# Side-chain substitutions in a minibinder against a bacterial osmolarity response regulator

The target is a bacterial osmolarity response regulator, possibly a single domain of it. Its binding site spans helices, strands and loops, mixing charged side chains with aromatic and aliphatic ones.

Target sequence: MIAFGKFKLNLGTREMFREDEPMPLTSGEFAVLKALVSHPREPLSRDKLMNLARGREYSAMERSIDVQISRLRRMVEEDPAHPRYIQTVWGLGYVFVPDGSKA

Starting 75-residue minibinder: MDEKSEDIVLILYAGMGTITKNEEAKALLAGLISEYGYEKVSNAHRYYVQTADLYTDEQRAIIRRLGDNALKELQ

Modelled complex:
Amino acid sequence: MIAFGKFKLNLGTREMFREDEPMPLTSGEFAVLKALVSHPREPLSRDKLMNLARGREYSAMERSIDVQISRLRRMVEEDPAHPRYIQTVWGLGYVFVPDGSKA
Amino acid sequence: MDEKSEDIVLILYAGMGTITKNEEAKALLAGLISEYGYEKVSNAHRYYVQTADLYTDEQRAIIRRLGDNALKELQ
Repeated sequence: MIAFGKFKLNLGTREMFREDEPMPLTSGEFAVLKALVSHPREPLSRDKLMNLARGREYSAMERSIDVQISRLRRMVEEDPAHPRYIQTVWGLGYVFVPDGSKA
Repeated sequence: MDEKSEDIVLILYAGMGTITKNEEAKALLAGLISEYGYEKVSNAHRYYVQTADLYTDEQRAIIRRLGDNALKELQ
């Protein structure tokens, strides 16, 4: 069980909760979130995140990572324009910050 | 701002700060244009650059140039 803010994620059961209420995740959203939370405070490039999340050939869908990140931010961030948990690292990629501090 | 424009802005917020190459910027914007149309994406890019206060002025200038160049090529 991985906890951050009001959220709990069970990687084994693929279930996510906000204050004990279940939240539906698509398989794509779960795969990206799993990759991020498995590498806390480690910046992941767009390509590496795609490879970790999809487990298939990467080449056709680069922008789908950015779409998935924007959807995840809408779900877990109080303000998706100023993310605390799923942050952008300038010129590098995305990083999961479990305590929501600035990266 | 309408929901579609907000979606575009948030996707740009996610992706543009991670991009260092013109080809990556072009790929992101081309995909958005295919889904939302050139006008909406161009307007969202302009709005995003003006309102992205997480970045320094230098970083915003880089994002602006990458996006402007890509949009010009995709026009």

The binder's first helix lies across the site, its second reaches target Arg63 and Asp66, and its fourth meets target Trp90. All structures and changes in binding described here are computed by a model rather than measured. Each mutant is made from the running best, initially the starting design, and compared with it.

## 1. Positions 14 and 53

The first mutant has valine in place of Ala14 and tyrosine in place of Asp53. Ala14 touches target Ile69 and hydrogen-bonds through its backbone to Tyr94, while Asp53 bonds to target His82. Predicted affinity falls sharply, and the model cannot place the binder reliably. Branched valine may crowd a close-fitting position, but the tyrosine could equally be responsible.

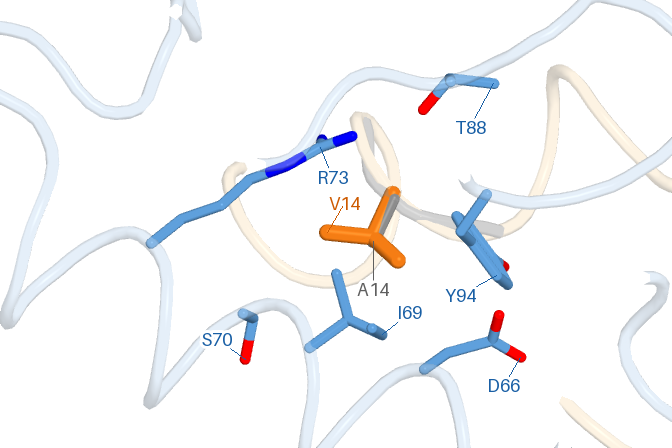
Valine (orange) in place of Ala14 (gray), with target residues in blue, including Ile69, Ser70 and Tyr94. Only one of the repeated predictions is pictured each time, with dashes for its possible hydrogen bonds; the text follows the consensus of the predictions, so the two can differ.

## 2. Position 11

Asparagine in place of Ile11 alters a side chain resting against target Asp66 and Val67. The mutant underperforms in silico. Asn11 hydrogen-bonds to target Ser70, but the earlier packing disappears, as do contacts from binder Gly15, Ile19 and Leu28. The polar bond apparently cannot repay the lost nonpolar surface.

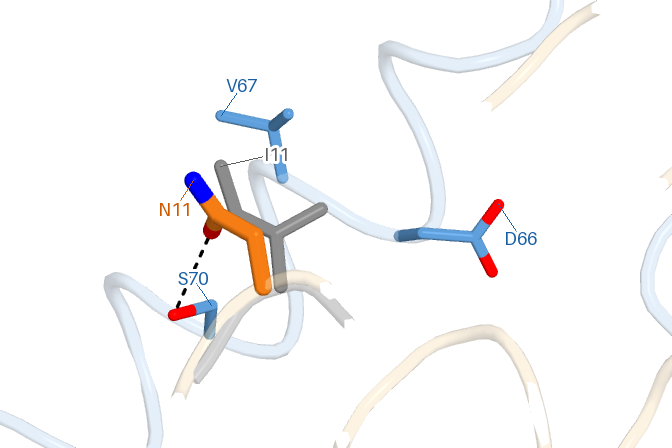
Asparagine in place of Ile11, beside target Asp66, Val67 and Ser70.

## 3. Position 10

This mutant carries valine in place of Leu10, which lies against target Arg74 and Pro80. The substitution is predicted to weaken binding greatly. Val10 meets target Ser70 instead, suggesting that the shorter side chain, although still hydrophobic, lacks the reach of leucine.

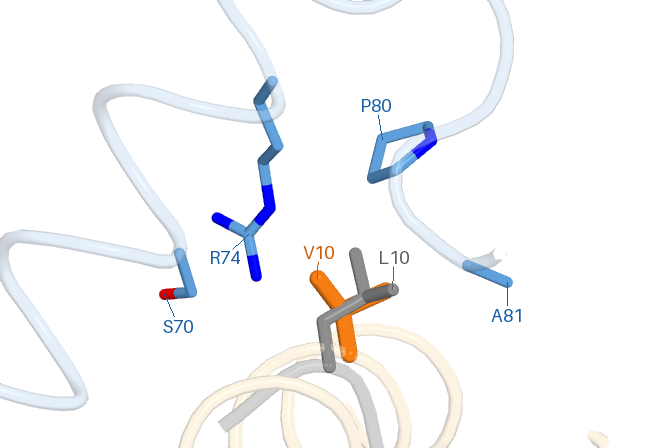
Valine in place of Leu10, with target Ser70, Arg74, Pro80 and Ala81.

## 4. Position 31

Glutamate in place of Gly31 adds a side chain at a second-helix position with no consistent target contact. Predicted affinity rises, and the mutant becomes the running best. Glu31 lies along target Arg63, forms a salt bridge with it, and hydrogen-bonds to the backbone and side chain of Ser64. Polar contact with this target loop probably explains the gain, despite the loss of binder Gly15's backbone bond to target Tyr94.

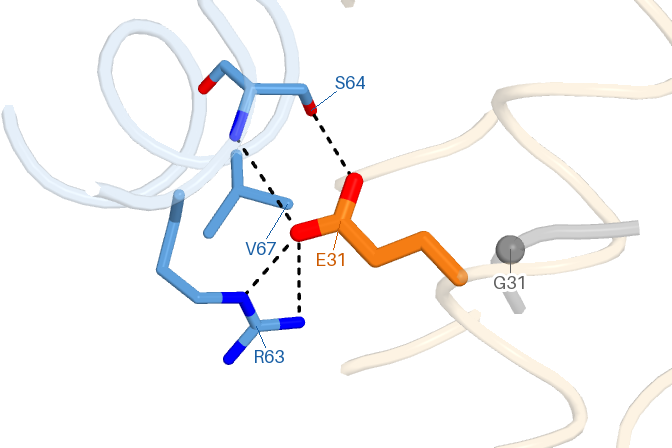
Glutamate in place of Gly31, near target Arg63, Ser64 and Val67.

## 5. Positions 7, 13 and 62

Three substitutions arrive together: glutamate in place of Asp7, asparagine in place of Tyr13 and threonine in place of Ile62. The original residues respectively pair with target Arg74, touch Ala81 and lean on Trp90. The combination outperforms the running best in silico and is carried forward. Glu7 and Thr62 keep the same partners, Asn13 hydrogen-bonds to the backbone of target Ala81, and binder Gly15 regains its bond. The added hydrogen bonding may help, although no single substitution can be credited.

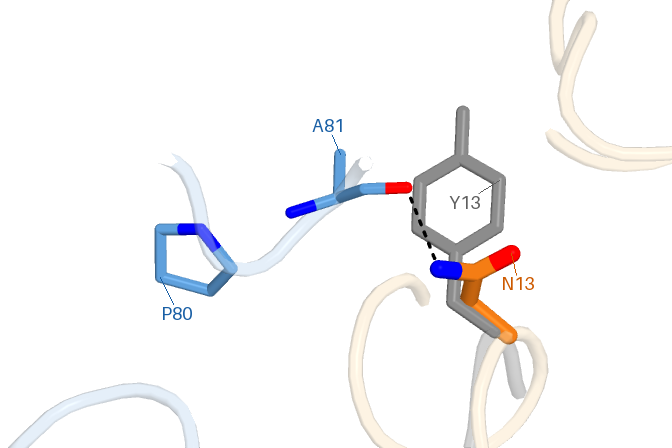
Asparagine in place of Tyr13, beside target Pro80 and Ala81.

## 6. Position 31

Lysine in place of Glu31 reverses the charge of the residue bonded to target Arg63 and Ser64. By the model, this mutant is less likely to bind. Lys31 touches Ser64 without the salt bridge or hydrogen bonds, and its positive charge is plausibly unwelcome beside the arginine.

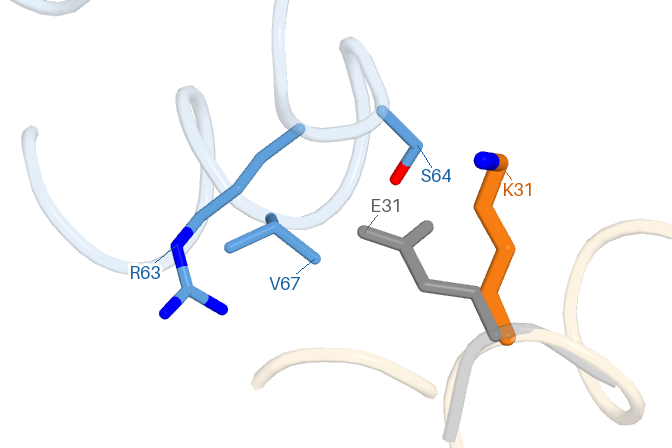
Lysine in place of Glu31, with target Arg63, Ser64 and Val67.

## 7. Positions 7 and 15

Glutamine in place of Glu7, the salt-bridge partner of target Arg74, accompanies phenylalanine in place of Gly15, whose backbone bonds to target Tyr94. Together they are predicted to diminish binding severely. Gln7 only grazes target Ser70 and Arg74. Phe15 presses against target Asp66, while binder Ile11, Thr18 and Ile19 lose contacts. The ring may wedge the helix away, though the missing charge could also matter.

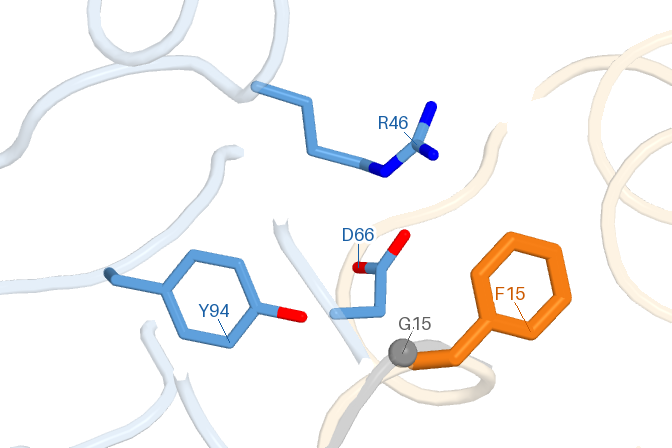
Phenylalanine in place of Gly15, among target Arg46, Asp66 and Tyr94.

## 8. Positions 31 and 54

Here the binder has threonine in place of Glu31, which engages target Arg63 and Ser64, and valine in place of Leu54, which skims target Ala81 and His82. Predicted affinity is essentially unchanged, and neither substitution is kept. Val54 contacts target His82, and Thr31 meets target Ala60 and Met61. Binder Glu35 and Tyr36 also settle against Met61, with Glu35 giving up its bridge to target Arg63. New packing may offset the lost polar bonds.

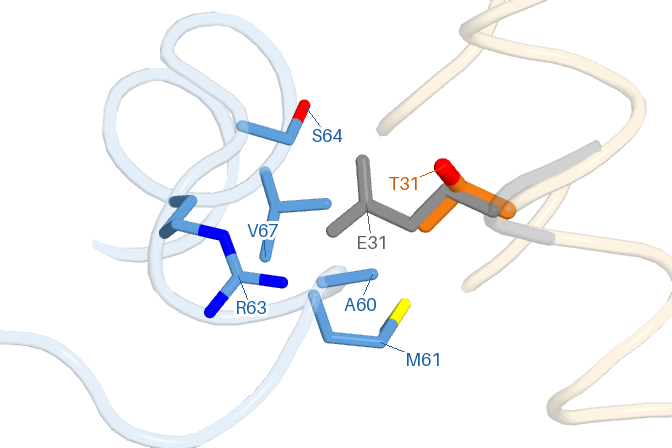
Threonine in place of Glu31, with target Ala60, Met61, Arg63 and Ser64.

## 9. Position 15

Asparagine in place of Gly15 is the sole substitution, at a point where the binder's backbone bonds to target Tyr94. The mutant underperforms by a wide margin in silico. Asn15 hydrogen-bonds to target Tyr94 and the Asp66 backbone, but binder Ile11 loses its packing and Ala14 shifts from target Ile69 to Ser70. Even a side chain that finds polar partners seems to displace the helix here.

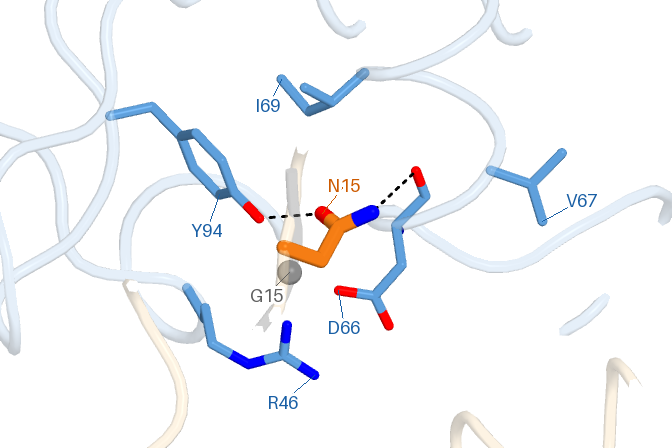
Asparagine in place of Gly15, near target Asp66, Val67, Ile69 and Tyr94.

## 10. Positions 7, 28 and 59

This mutant combines phenylalanine in place of Glu7, proline in place of Leu28 and threonine in place of Gln59. The outgoing residues contact target Arg74, Asp66 and Trp90, respectively. The model finds it far less likely to bind and yields no dependable arrangement of the complex. Proline, lacking an amide hydrogen, may disrupt the second helix, but the three effects cannot be separated.

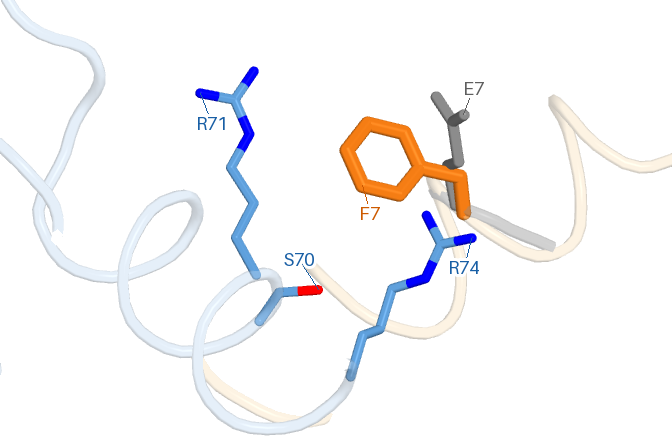
Phenylalanine in place of Glu7, laid onto the earlier design's pose, with target Ser70, Arg71 and Arg74.

## 11. Positions 14 and 28

Glycine in place of Ala14 is paired with proline in place of Leu28. The alanine sits against target Ile69 and Tyr94, and the leucine against Asp66. Predicted affinity falls steeply. Gly14 makes backbone bonds to target Thr88 and Tyr94 but loses the packing, and Pro28 scarcely reaches the target. Binder Thr18 and Glu24 also lose their bonds to target Arg46. Both new residues tend to destabilize helices, so either could be responsible.

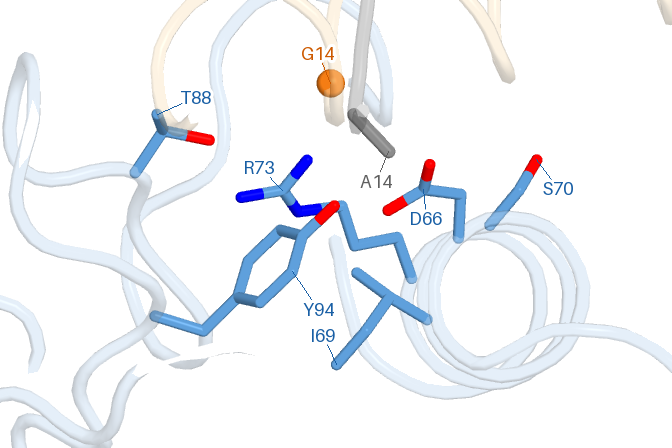
Glycine in place of Ala14, with target Ile69, Thr88 and Tyr94.

## 12. Position 19

Tryptophan in place of Ile19 enlarges a loop residue that rests on target Arg46. The substitution is predicted to weaken binding substantially. Despite its size, Trp19 merely brushes target Arg46 and Asp66, suggesting that the rigid ring cannot fit where isoleucine does.

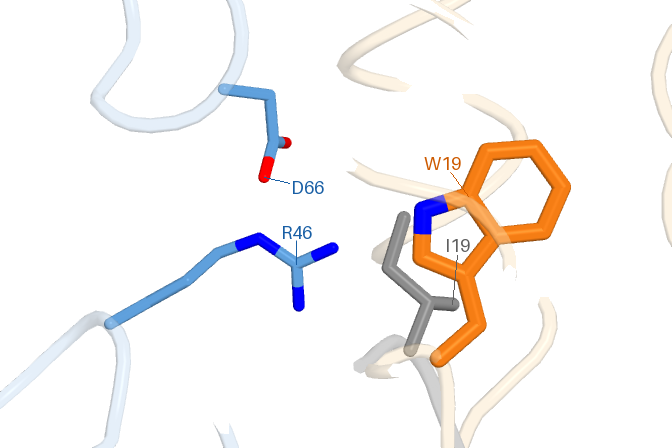
Tryptophan in place of Ile19, beside target Arg46 and Asp66.

## 13. Positions 26 and 54

The next mutant has leucine in place of Lys26, which makes no persistent target contact, and methionine in place of Leu54, which lightly touches target Ala81 and His82. The pair is predicted to boost binding and joins the running best. Leu26 remains off the interface, and Met54 only grazes target Ala81 and Thr88. Binder Ala14 gains contact with target Ser70, while binder Gly15 loses its backbone bond. These contacts do not explain the improvement.

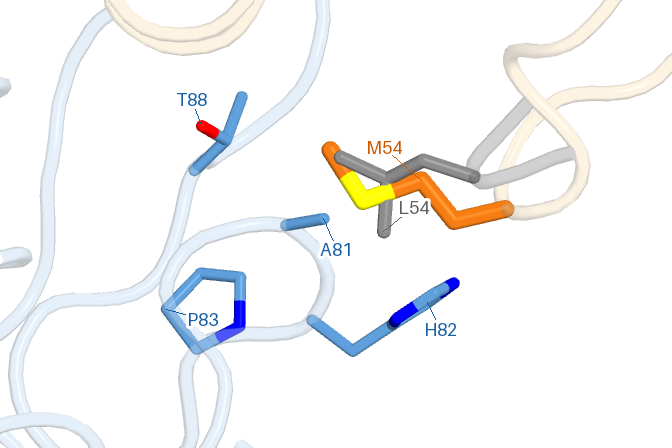
Methionine in place of Leu54, near target Ala81, His82, Pro83 and Thr88.

## 14. Position 18

Methionine in place of Thr18 changes a residue that hydrogen-bonds to target Arg46 and nestles against it, Gly93 and Tyr94. In silico, the mutant underperforms heavily. Met18 keeps those neighbours and adds target Ser45, but the threonine's hydrogen bond vanishes, and binder Ile11, Ala14 and Ile19 lose contacts. The longer side chain probably unsettles the surrounding fit.

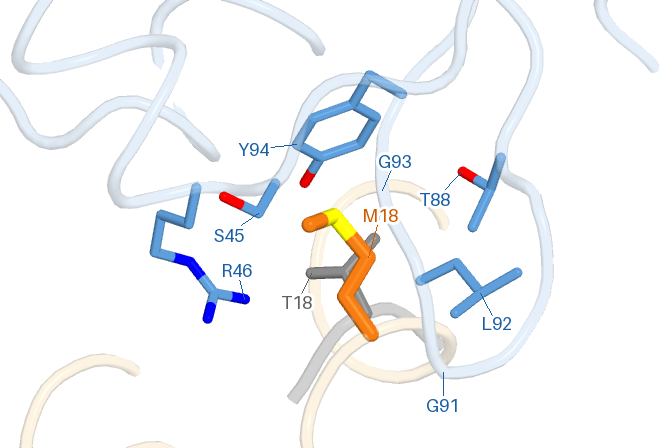
Methionine in place of Thr18, among target Ser45, Arg46, Gly93 and Tyr94.

## 15. Position 31

Glutamine in place of Glu31 neutralizes the side chain that bridges to target Arg63 and bonds to Ser64. Predicted affinity holds about level, and the running best retains glutamate. Gln31 still hydrogen-bonds to target Ser64, which suggests that a neutral polar residue suffices and the salt bridge is dispensable.

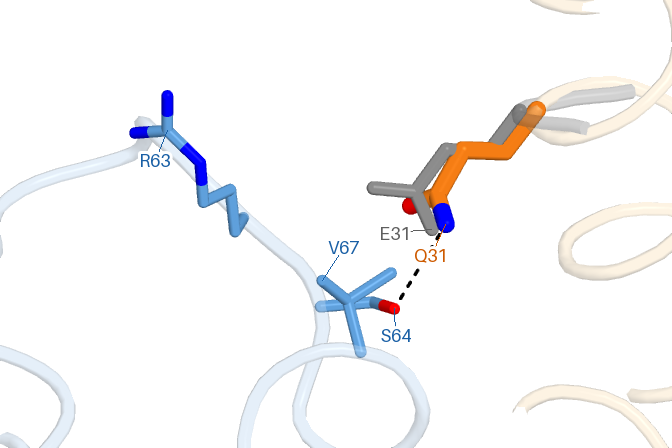
Glutamine in place of Glu31, beside target Arg63, Ser64 and Val67.

## 16. Positions 19 and 55

Valine in place of Ile19 and arginine in place of Tyr55 alter loop residues lying against target Arg46 and Trp90, respectively. By the model, binding becomes much less likely. Arg55 still contacts target Trp90, whereas Val19 has no stable partner. Valine may be too short, or arginine a poor stand-in for an aromatic ring, or both.

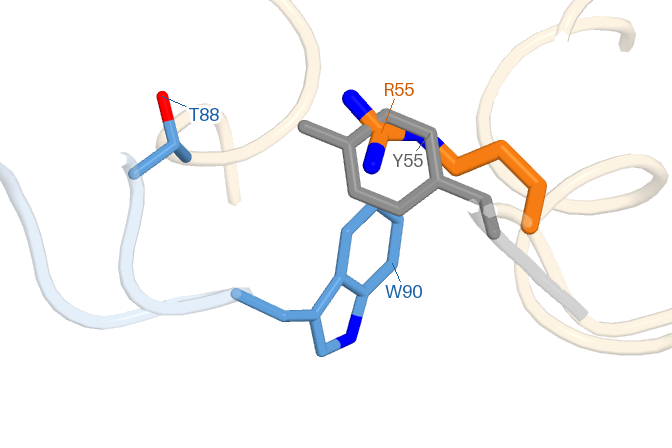
Arginine in place of Tyr55, with target Thr88 and Trp90.

## 17. Positions 15, 19 and 31

This mutant has glutamate in place of Gly15, methionine in place of Ile19 and lysine in place of Glu31. The glycine lies just within reach of target Arg46, Asp66 and Tyr94, the isoleucine touches Arg46, and the original glutamate engages Arg63 and Ser64. Predicted affinity falls drastically, and no trustworthy bound structure emerges. Crowding at position 15 and charge repulsion at position 31 would agree with earlier mutants, though neither is isolated here.

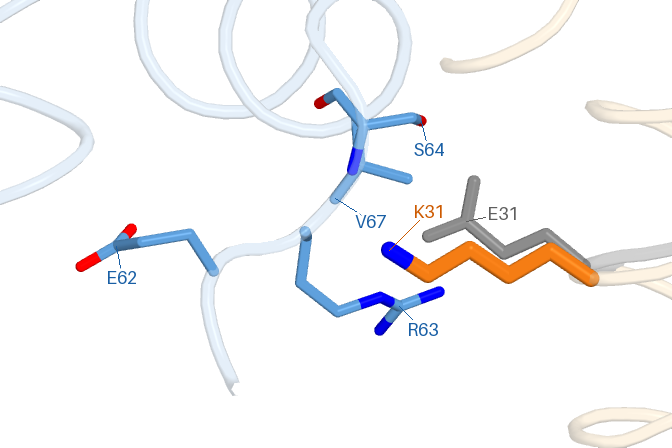
Lysine in place of Glu31, laid onto the earlier design's pose, with target Glu62, Arg63 and Ser64.

## 18. Positions 13 and 18

Tyrosine in place of Asn13, which bonds to the backbone of target Ala81, comes with histidine in place of Thr18, which contacts target Arg46, Gly93 and Tyr94. The substitutions are predicted to diminish binding greatly. Tyr13 touches Ala81 without the hydrogen bond. His18 bonds to target Asp66 and Tyr94 instead of Arg46, while binder Ile11, Ala14 and Ile19 lose the same contacts as with methionine. That resemblance suggests excess bulk at position 18, although the tyrosine may contribute.

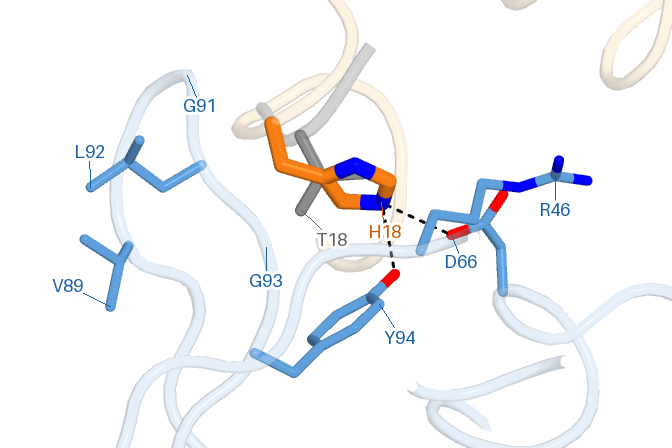
Histidine in place of Thr18, among target Arg46, Asp66, Gly93 and Tyr94.

## The final design and the target's preferences

The overall best is mutant 13, which far outperforms the starting design in silico. It carries the substituted residues Glu7, Asn13, Leu26, Glu31, Met54 and Thr62.

Final sequence: MDEKSEEIVLILNAGMGTITKNEEALALLAELISEYGYEKVSNAHRYYVQTADMYTDEQRATIRRLGDNALKELQ

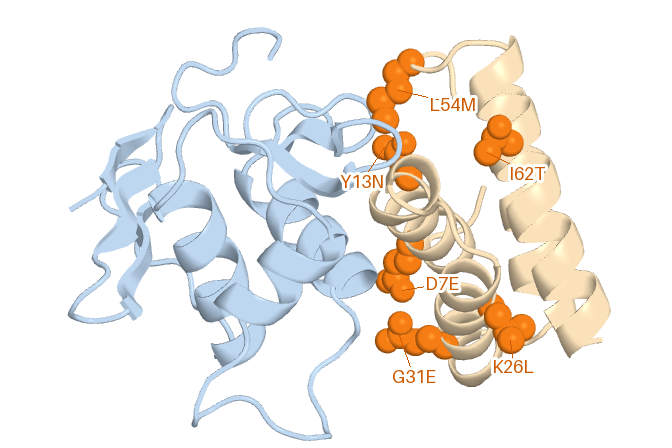
The final complex, with the target pale blue, the binder pale orange and side chains that differ from the start as orange spheres.

The predictions favor a closely seated first helix. Binder Leu10 and Ile11, with Ile19 in the following loop, supply aliphatic side chains of suitable reach for target Arg74 and Pro80, Asp66 and Val67, and Arg46, respectively. Between them, small residues are preferred: glycine at 15, threonine at 18 with its bond to target Arg46, and probably alanine at 14, which is changed only in combination.

On the second helix, the model favors an acidic or neutral polar residue at 31, facing target Arg63 and Ser64. Binder Glu24 and Glu35 pair with target Arg46 and Arg63, and binder Leu28 covers target Asp66. Elsewhere, binder Asn13 and Asp53 bond to target Ala81 and His82, while binder Tyr55, Gln59, Thr62 and Ile63 surround target Trp90, although their individual contributions remain untested.

The predictions argue against added bulk at binder positions 15, 18 and 19, a shorter side chain at 10, a small polar one at 11, positive charge at 31 and, less certainly, proline at 28. In this model, a new hydrogen bond does not make up for disturbing the packing of the first helix.